# Designing a nanobody against an Actinomycetes acyl carrier protein

Target, an acyl carrier protein from Actinomycetes: MTQMNDNAPATRTLREEELTARVKDTVIAVLELDISREQLTEDTSLYSSFLGMDSMTLLHLLVTLEQEFGIEIDDEDVMNAEMKKVGSLIDLVGRLVVRDGAR

Starting nanobody, numbered sequentially along its chain: QVKLQESGGGLVQPGESLTLSCAVSVRINAKVLLGWYRQAPGKQREMVASILVPIPTKYLDSVKGRFTVSRDNTKNTVKLQMNSLKPEDTAIYYCNANLYRGGRRYEYWGQGTQVTVSS

This is the structural model for those sequences.
């Protein structure tokens, strides 16, 4: 019986969906992308040339996420998150919101 | 106020090495973009190397394989190891930092350190 598989996708809350949407909207706004939230999938690479991410834009994104969510992002947070994909970024922000007691 | 102080410049022969160091007055972390720039007399300032975790370090093409930028967050320093120096590397080298405070971007420069590679 595989209870973990049956419950994992169904346990994502409306609050987690709202957080996901907020992170995606922030990425779209900072990178000035002409796409919808739905087009920015969680499997999208953060460093693909498609997104146009560079050092300055990443810096801007991290600071904007701190302001949007009331969290603090440091070097260890970034390195431990293995920030390769949009989904990894969402997971990082979700973890830091809990850690820092933010919304 | 952010302060950047370079050291380690000097006069060397072609093929020799130097290590530049920059003391940074703010905590170095993922929210501080650090770099080294250089300016030869009569030329525009150019980026030599930049470092922001987790983006791969970027280098000017002409210094790739010879120069290495690194940072030490515990000592609040950024370094530029310059190997196999050539006369065309002669310039004033500047430490540079970019960060955000209150939603605004701020850029800071050190005073520079002279590197001279004799011809």
């Amino acid at each position: 019986m595989t209870q973990m598989n049956d419950n994992a996708p169904a346990t994502r809350t409306l609050r987690e969906e709202e957080l996901t949407a907020r992170v995606k909207d922030t990425v779209i706004a900072v990178l000035e992308l002409d796409i919808s939230r739905e087009q920015l999938t969680e499997d999208t690479s953060l460093y693909s040339s498609f997104l146009g991410m560079d050092s300055m834009t990443l810096l801007h994104l991290l600071v904007t996420l701190e302001q949007e969510f009331g969290i603090e992002i440091d070097d260890e947070d970034v390195m431990n998150a293995e920030m390769k994909k949009v989904g990894s970024l969402i997971d990082l922000v979700g973890r830091l919101v809990v850690r820092d007691g933010a919304r | 106020q952010v302060k950047l102080q370079e050291s380690g410049g000097g006069l060397v022969q072609p093929g020799e090495s130097l290590t530049l160091s920059c003391a940074v007055s703010v905590r170095i972390n993922a929210k501080v973009l650090l770099g080294w720039y250089r300016q030869a007399p009569g030329k525009q300032r150019e980026m030599v190397a930049s470092i922001l975790v987790p983006i791969p370090t970027k280098y000017l093409d002409s210094v790739k394989g010879r120069f290495t930028v690194s940072r030490d967050n515990t000592k609040n320093t950024v370094k530029l190891q310059m190997n196999s120096l050539k006369p065309e590397d002669t310039a004033i080298y500047y430490c540079n930092a970019n960060l955000y405070r209150g939603g605004r971007r701020y850029e800071y420069w050190g005073q520079g350190t002279q590197v001279t590679v004799s011809s």

All structures and binding outcomes here are computer predictions, not measurements.

## The CDR3 and CDR1 contacts

Q: Round 1 makes the binder mutations N98W and Y100H in CDR3. N98 packs against target M56, and Y100 against target L59, H60 and V63. Tell me what this pair does to predicted affinity.

A: Lowers it, so the starting design remains the baseline. No reliable pose emerges. Tryptophan may crowd M56, or histidine may cover the nonpolar patch poorly.

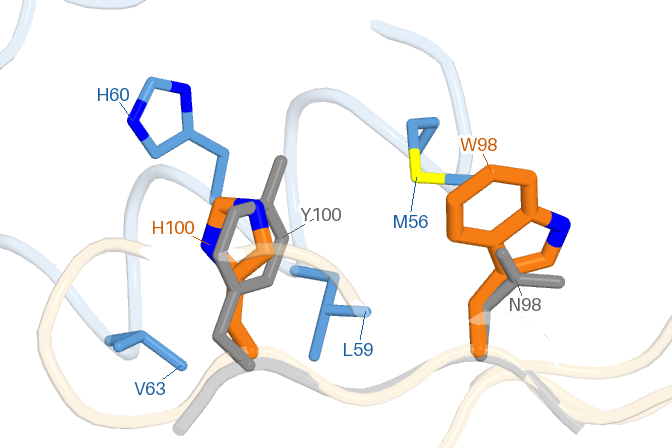
Y100H and N98W beside target M56, L59, H60 and V63, with old side chains gray, new ones orange and target residues blue. Dashes in these pictures mark polar contacts in a single prediction; only those that persist from model to model count as bonds in the text.

Q: Round 2 tries N29Y and K31V in CDR1. N29 grazes target D75, while K31 packs against target E66 and forms a salt bridge with it. What's the likely effect?

A: Likely a large loss in binding, and the model cannot place the binder with confidence. Valine cannot form the salt bridge, though the bulky tyrosine may share the blame.

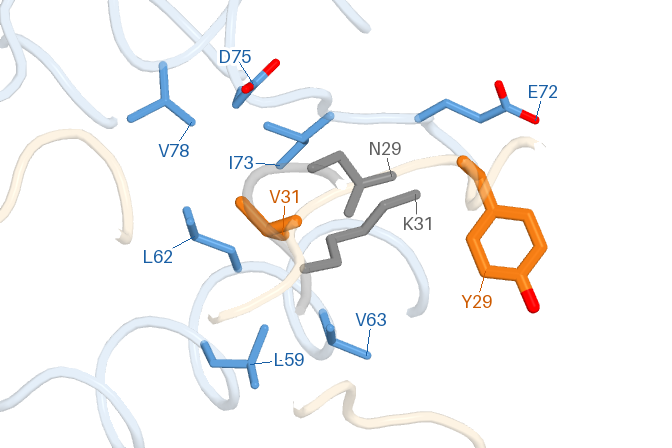
K31V and N29Y near target L59, L62, V63, I73 and D75.

Q: Round 3 combines N29G and L33F in CDR1. N29 only brushes target D75, and L33 rests on target S55 and M56. Is the association predicted to weaken or strengthen?

A: It weakens in the model, and the pose is uncertain. A rigid ring may fit less well than leucine, or glycine may loosen the loop.

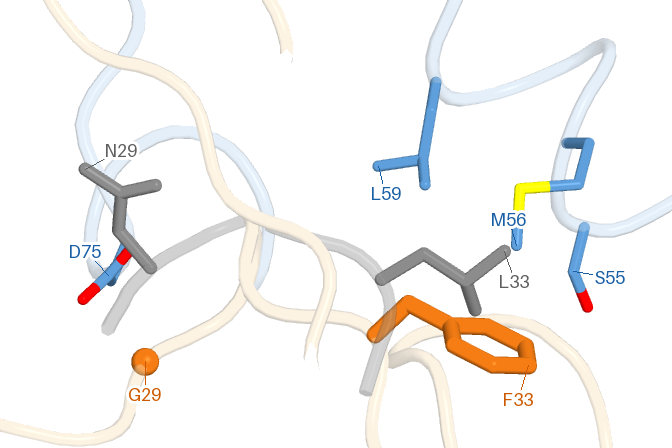
L33F and N29G with target S55, M56, L59 and D75.

## CDR2 and nearby CDR1 positions

Q: Round 4 introduces P54R and I55V in CDR2. P54 packs against target L58 and V78, and I55 against target L58. Tell me what happens to predicted affinity.

A: It rises, and this variant becomes the baseline. R54 forms a salt bridge with target E76 and packs against target M79, which V55 just grazes. Binder K31 gains target V63, binder V53 gains target D75, and binder A30 shifts its packing from target D75 to D74. Arginine suits this acidic stretch, but the broader repacking could matter as much.

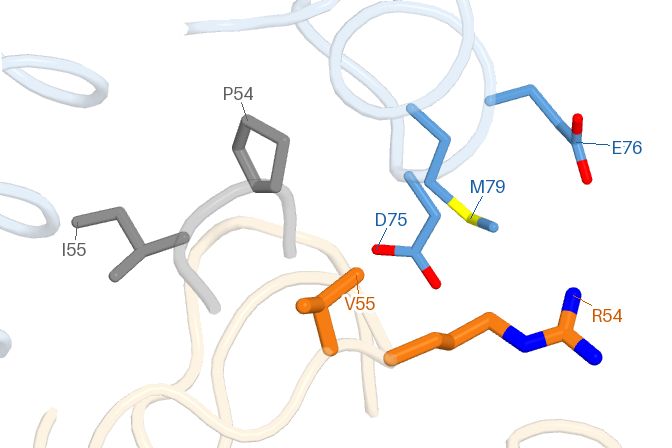
P54R and I55V near target D75, E76 and M79, with the old binder laid onto the new pose.

Q: Round 5 pairs L33F in CDR1 with L52I in CDR2. L33 contacts target S55 and M56, and L52 contacts target L58 and L59. What's the likely effect?

A: Likely a large loss in binding, with no dependable pose. Both replacements are hydrophobic, so shape may be the issue: phenylalanine is bulkier than leucine, and isoleucine branches closer to the backbone.

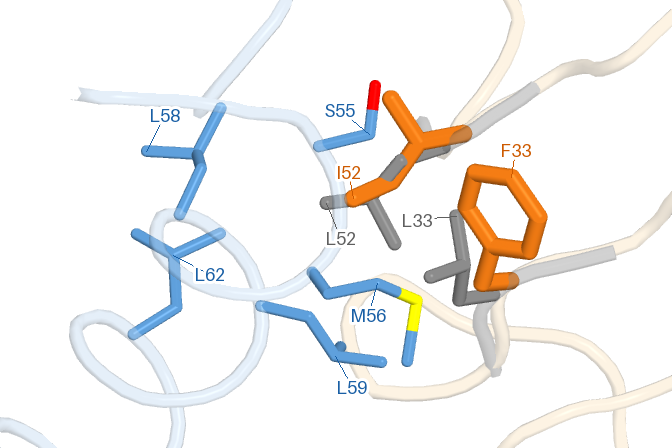
L33F and L52I among target S55, M56, L58, L59 and L62.

Q: Round 6 makes V32A in CDR1 and T57I in CDR2. V32 lightly touches target L59, and T57 hydrogen-bonds to target S55. Does the modelled association weaken or strengthen?

A: It weakens sharply in the prediction, leaving the binder's placement unclear. Isoleucine lacks threonine's hydroxyl, and alanine may give CDR1 less support; either could contribute.

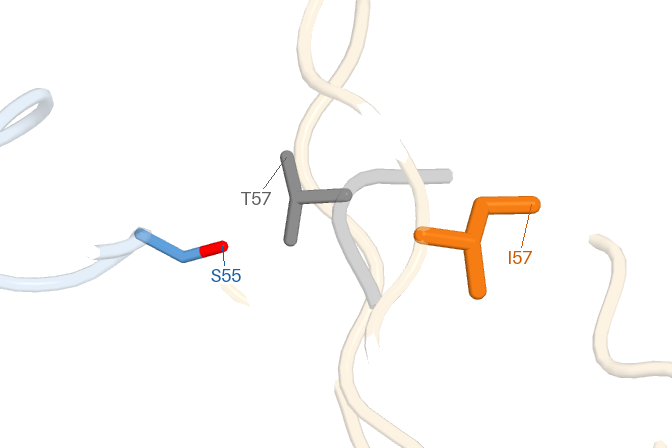
T57I beside target S55.

Q: Round 7 brings R54Y and P56I to CDR2. R54 has a salt bridge to target E76 and packs against target M79; P56 has no consistent contact. Tell me what these mutations do to predicted affinity.

A: They raise it, and both enter the baseline. Y54 packs against target D75 and M79, while I56 brushes target S55 and L58. The E76 salt bridge disappears, as does the hydrogen bond from binder T57 to target S55, so neither seems essential. Extra packing or a loop freed from proline's constraint may explain the gain.

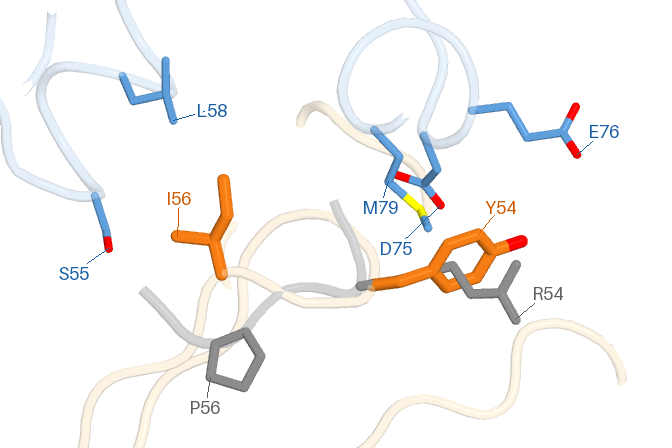
R54Y and P56I with target S55, L58, D75, E76 and M79.

Q: Round 8 tests N29Y and V32Y in CDR1. N29 makes only glancing contact with target D75, and V32 with target L59. What's the likely effect?

A: Likely a large loss in binding, and no convincing complex forms. Such faint contacts do not explain it, though the large rings might distort CDR1.

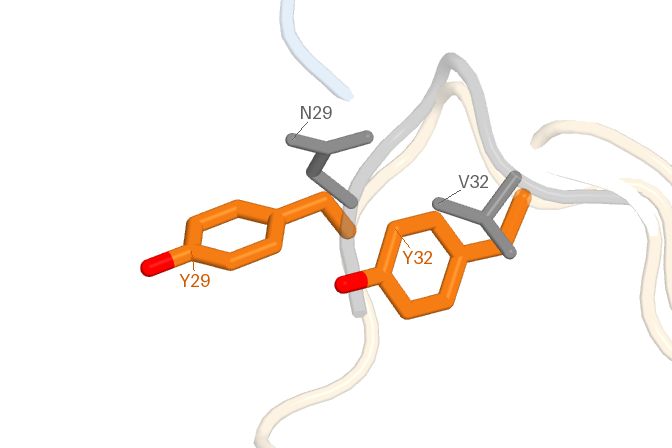
N29Y and V32Y, with no target residue close enough to be drawn.

## Along the target surface from S55 to E66

Q: Round 9 combines K31H in CDR1 with Y100F in CDR3. K31 packs against target V63 and E66, salt-bridges to E66 and hydrogen-bonds to the target's I73 backbone. Y100 covers target L59, H60 and V63. Is the association expected to weaken or strengthen?

A: It is expected to weaken. H31 keeps the packing, but offers E66 only a hydrogen bond and loses I73. F100 exchanges target V63 for M56, and binder A30 loses its backbone hydrogen bond to target D75. The thinner polar network is a plausible cause.

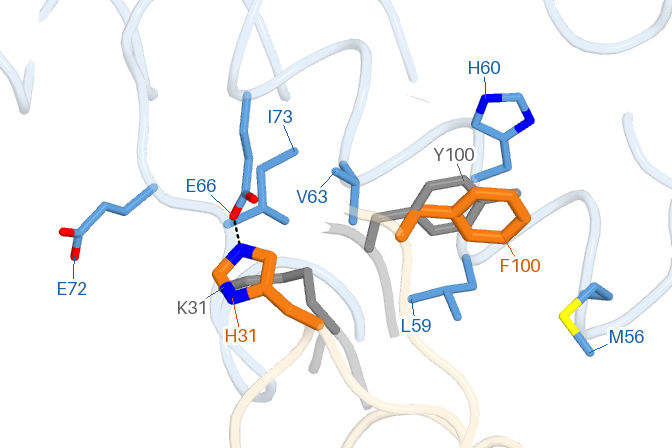
K31H and Y100F with target M56, L59, H60, V63, E66 and I73.

Q: Round 10 makes L33M in CDR1 and L52E in CDR2. L33 sits against target S55 and M56, and L52 against target L58 and L59. Tell me what this does to predicted affinity.

A: Lowers it greatly, with no trustworthy pose. Pressing a negative charge against leucines is probably costly, although the methionine is not tested alone.

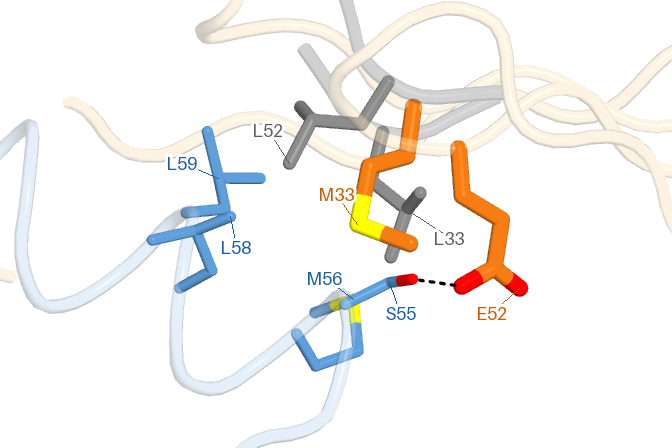
L33M and L52E near target S55, M56, L58 and L59.

Q: Round 11 tries K31L and L33H in CDR1. K31 engages target V63, E66 and the I73 backbone, while L33 packs against target S55 and M56. What's the likely effect?

A: Likely a large loss in binding, and the model settles on no clear arrangement. Leucine cannot make lysine's polar contacts, and histidine puts a polar ring where an aliphatic side chain meets M56.

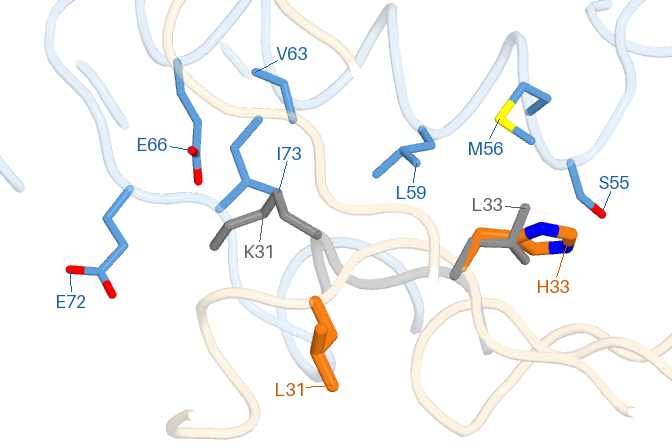
K31L and L33H near target S55, M56, V63, E66 and I73, with the variant laid onto the earlier design's pose.

Q: Round 12 pairs K31L with I56S in CDR2. K31 again starts with its contacts to target V63, E66 and I73, and I56 grazes target S55 and L58. Does the predicted association weaken or strengthen?

A: It weakens in the model, though a pose survives. L31 packs against target L59, L62 and E66, S56 hydrogen-bonds to target S55, and binder V55 reaches target L58. These apparently fail to offset the lost lysine bonds and the packing lost by binder A30 (target D74) and V53 (target D75 and V78). Since K31L permits a pose here, L33H probably contributes to round 11's larger drop.

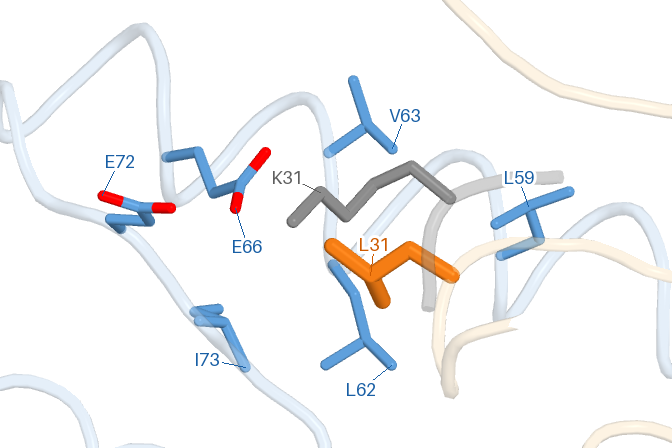
K31L among target L59, L62, V63, E66 and I73.

Q: Round 13 introduces I56F in CDR2 and Y100M in CDR3. I56 brushes target S55 and L58, and Y100 lies on target L59, H60 and V63. Tell me what happens to predicted affinity.

A: It is essentially unchanged, and the baseline stays. F56 packs against target Y47, D54, S55 and L58, while M100 keeps tyrosine's partners and adds target M56. Binder S50 gains a hydrogen bond to target S55, and binder V53 loses target D75. More contacts need not improve the prediction, and the mutations may offset each other.

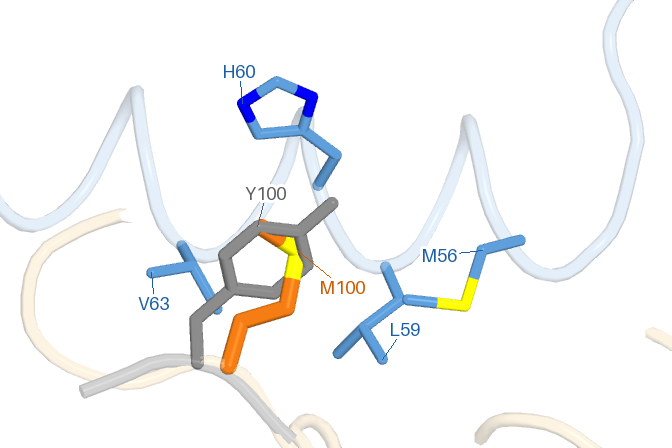
Y100M against target M56, L59, H60 and V63.

Q: Round 14 makes V55T in CDR2 and N98S in CDR3. V55 skims target M79, and N98 packs against target M56. What's the likely effect?

A: Likely a large loss in binding, without a credible pose. The contacts explain little of so large a drop, though threonine adds polarity near M79 and serine may fall short of M56.

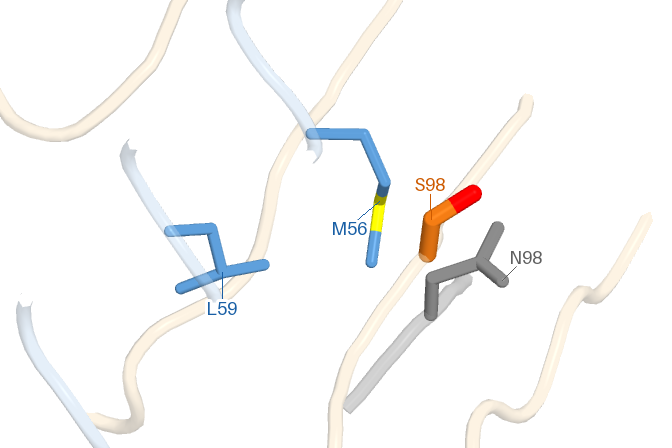
N98S near target M56 and L59.

Q: Round 15 combines L33Y in CDR1 with Y100K in CDR3. L33 meets target S55 and M56, and Y100 meets target L59, H60 and V63. Is the association predicted to weaken or strengthen?

A: It is predicted to weaken greatly, and the docking is uncertain. Every variant with a ring at binder position 33 lacks a reliable pose, suggesting limited room. Lysine also brings charge to a largely nonpolar patch.

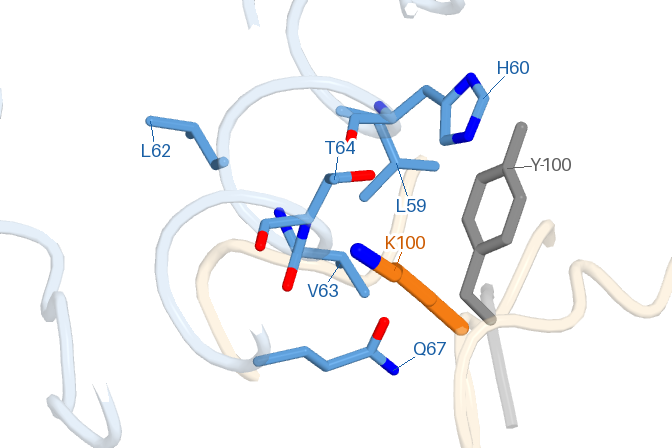
Y100K near target L59, H60, V63 and Q67, with the variant laid onto the earlier design's pose.

## Around target D75, V78 and M79

Q: Round 16 tests L33V in CDR1 and V53G in CDR2. L33 packs against target S55 and M56, and V53 against target D75 and V78. Tell me what this pair does to predicted affinity.

A: Lowers it. V33 keeps leucine's partners and adds target L59, but G53 has no stable contact. Binder S50 and I56 gain target S55 and Y47 respectively, while binder A30 and K31 lose target D74 and V63. Removing the side chain at 53 is the likelier cause, though the mutations are not separated.

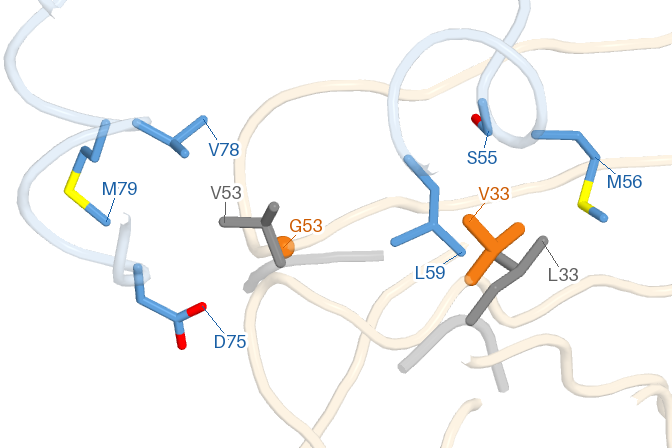
L33V and V53G with target S55, M56, L59, D75, V78 and M79.

Q: Round 17 makes Y54P in CDR2 and R104E in CDR3. Y54 packs against target D75 and M79, and R104 has no consistent contact. What's the likely effect?

A: Likely a gain in binding, and this variant becomes the baseline. P54 keeps target M79, which binder V53 now also touches, while E104 stays clear of the target. Binder A30 loses target D74, and binder L52 loses target L59. The contacts do not clearly explain the gain; proline may steady the loop, or the charge reversal may act indirectly.

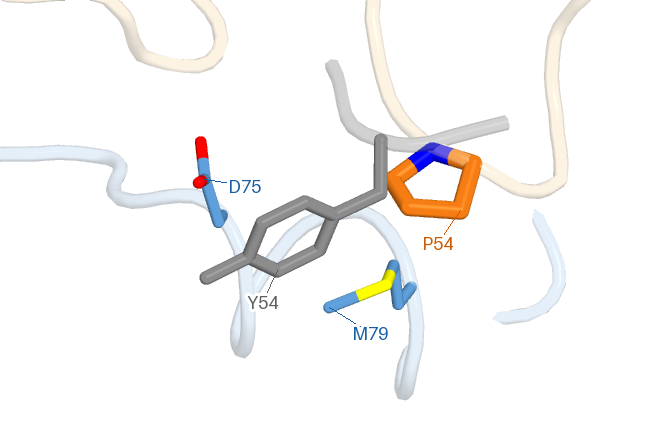
Y54P beside target D75 and M79.

## What the predictions favor

The best design comes from round 17: QVKLQESGGGLVQPGESLTLSCAVSVRINAKVLLGWYRQAPGKQREMVASILVPVITKYLDSVKGRFTVSRDNTKNTVKLQMNSLKPEDTAIYYCNANLYRGGERYEYWGQGTQVTVSS

Its predicted binding is far better than the start's, with a moderately confident interface. Position 54 has returned to proline, so the net gain belongs jointly to I55V, P56I and R104E.

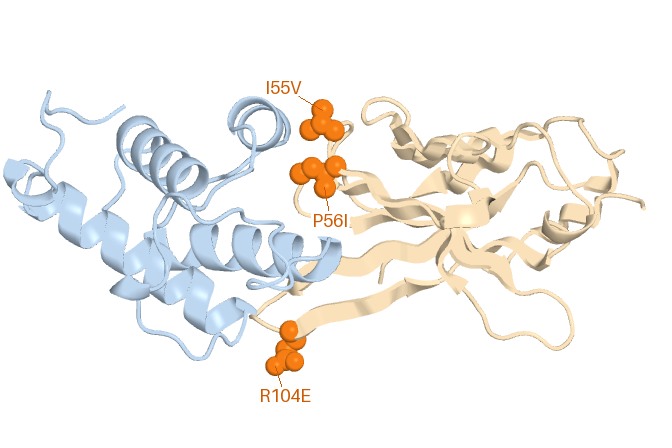
The final complex, with the target pale blue, the binder pale orange and side chains that differ from the start as orange spheres.

The predictions favor nonpolar packing bordered by specific polar contacts. In CDR1, binder position 31 prefers lysine, which reaches target E66 and the I73 backbone. Position 33 suits a compact aliphatic side chain such as leucine against target S55 and M56. Target D75 is held by the binder's A30 backbone and framework residues R71 and N73, none of which is mutated here.

In CDR2, the favored pattern is hydrophobic: L52 and I56 against target L58, and V53, P54 and V55 around target M79, with V53 also covering target D75 and V78. In CDR3, N98 and R105 rest on target M56, while position 100 suits a large uncharged side chain, tyrosine or possibly methionine, across target L59, H60 and V63.

The predictions argue against rings at binder positions 29, 32 and 33, charges at 52 or 100, glycine at 53, and replacing K31 or N98. Because every round changes a pair of residues, each of these preferences remains an inference.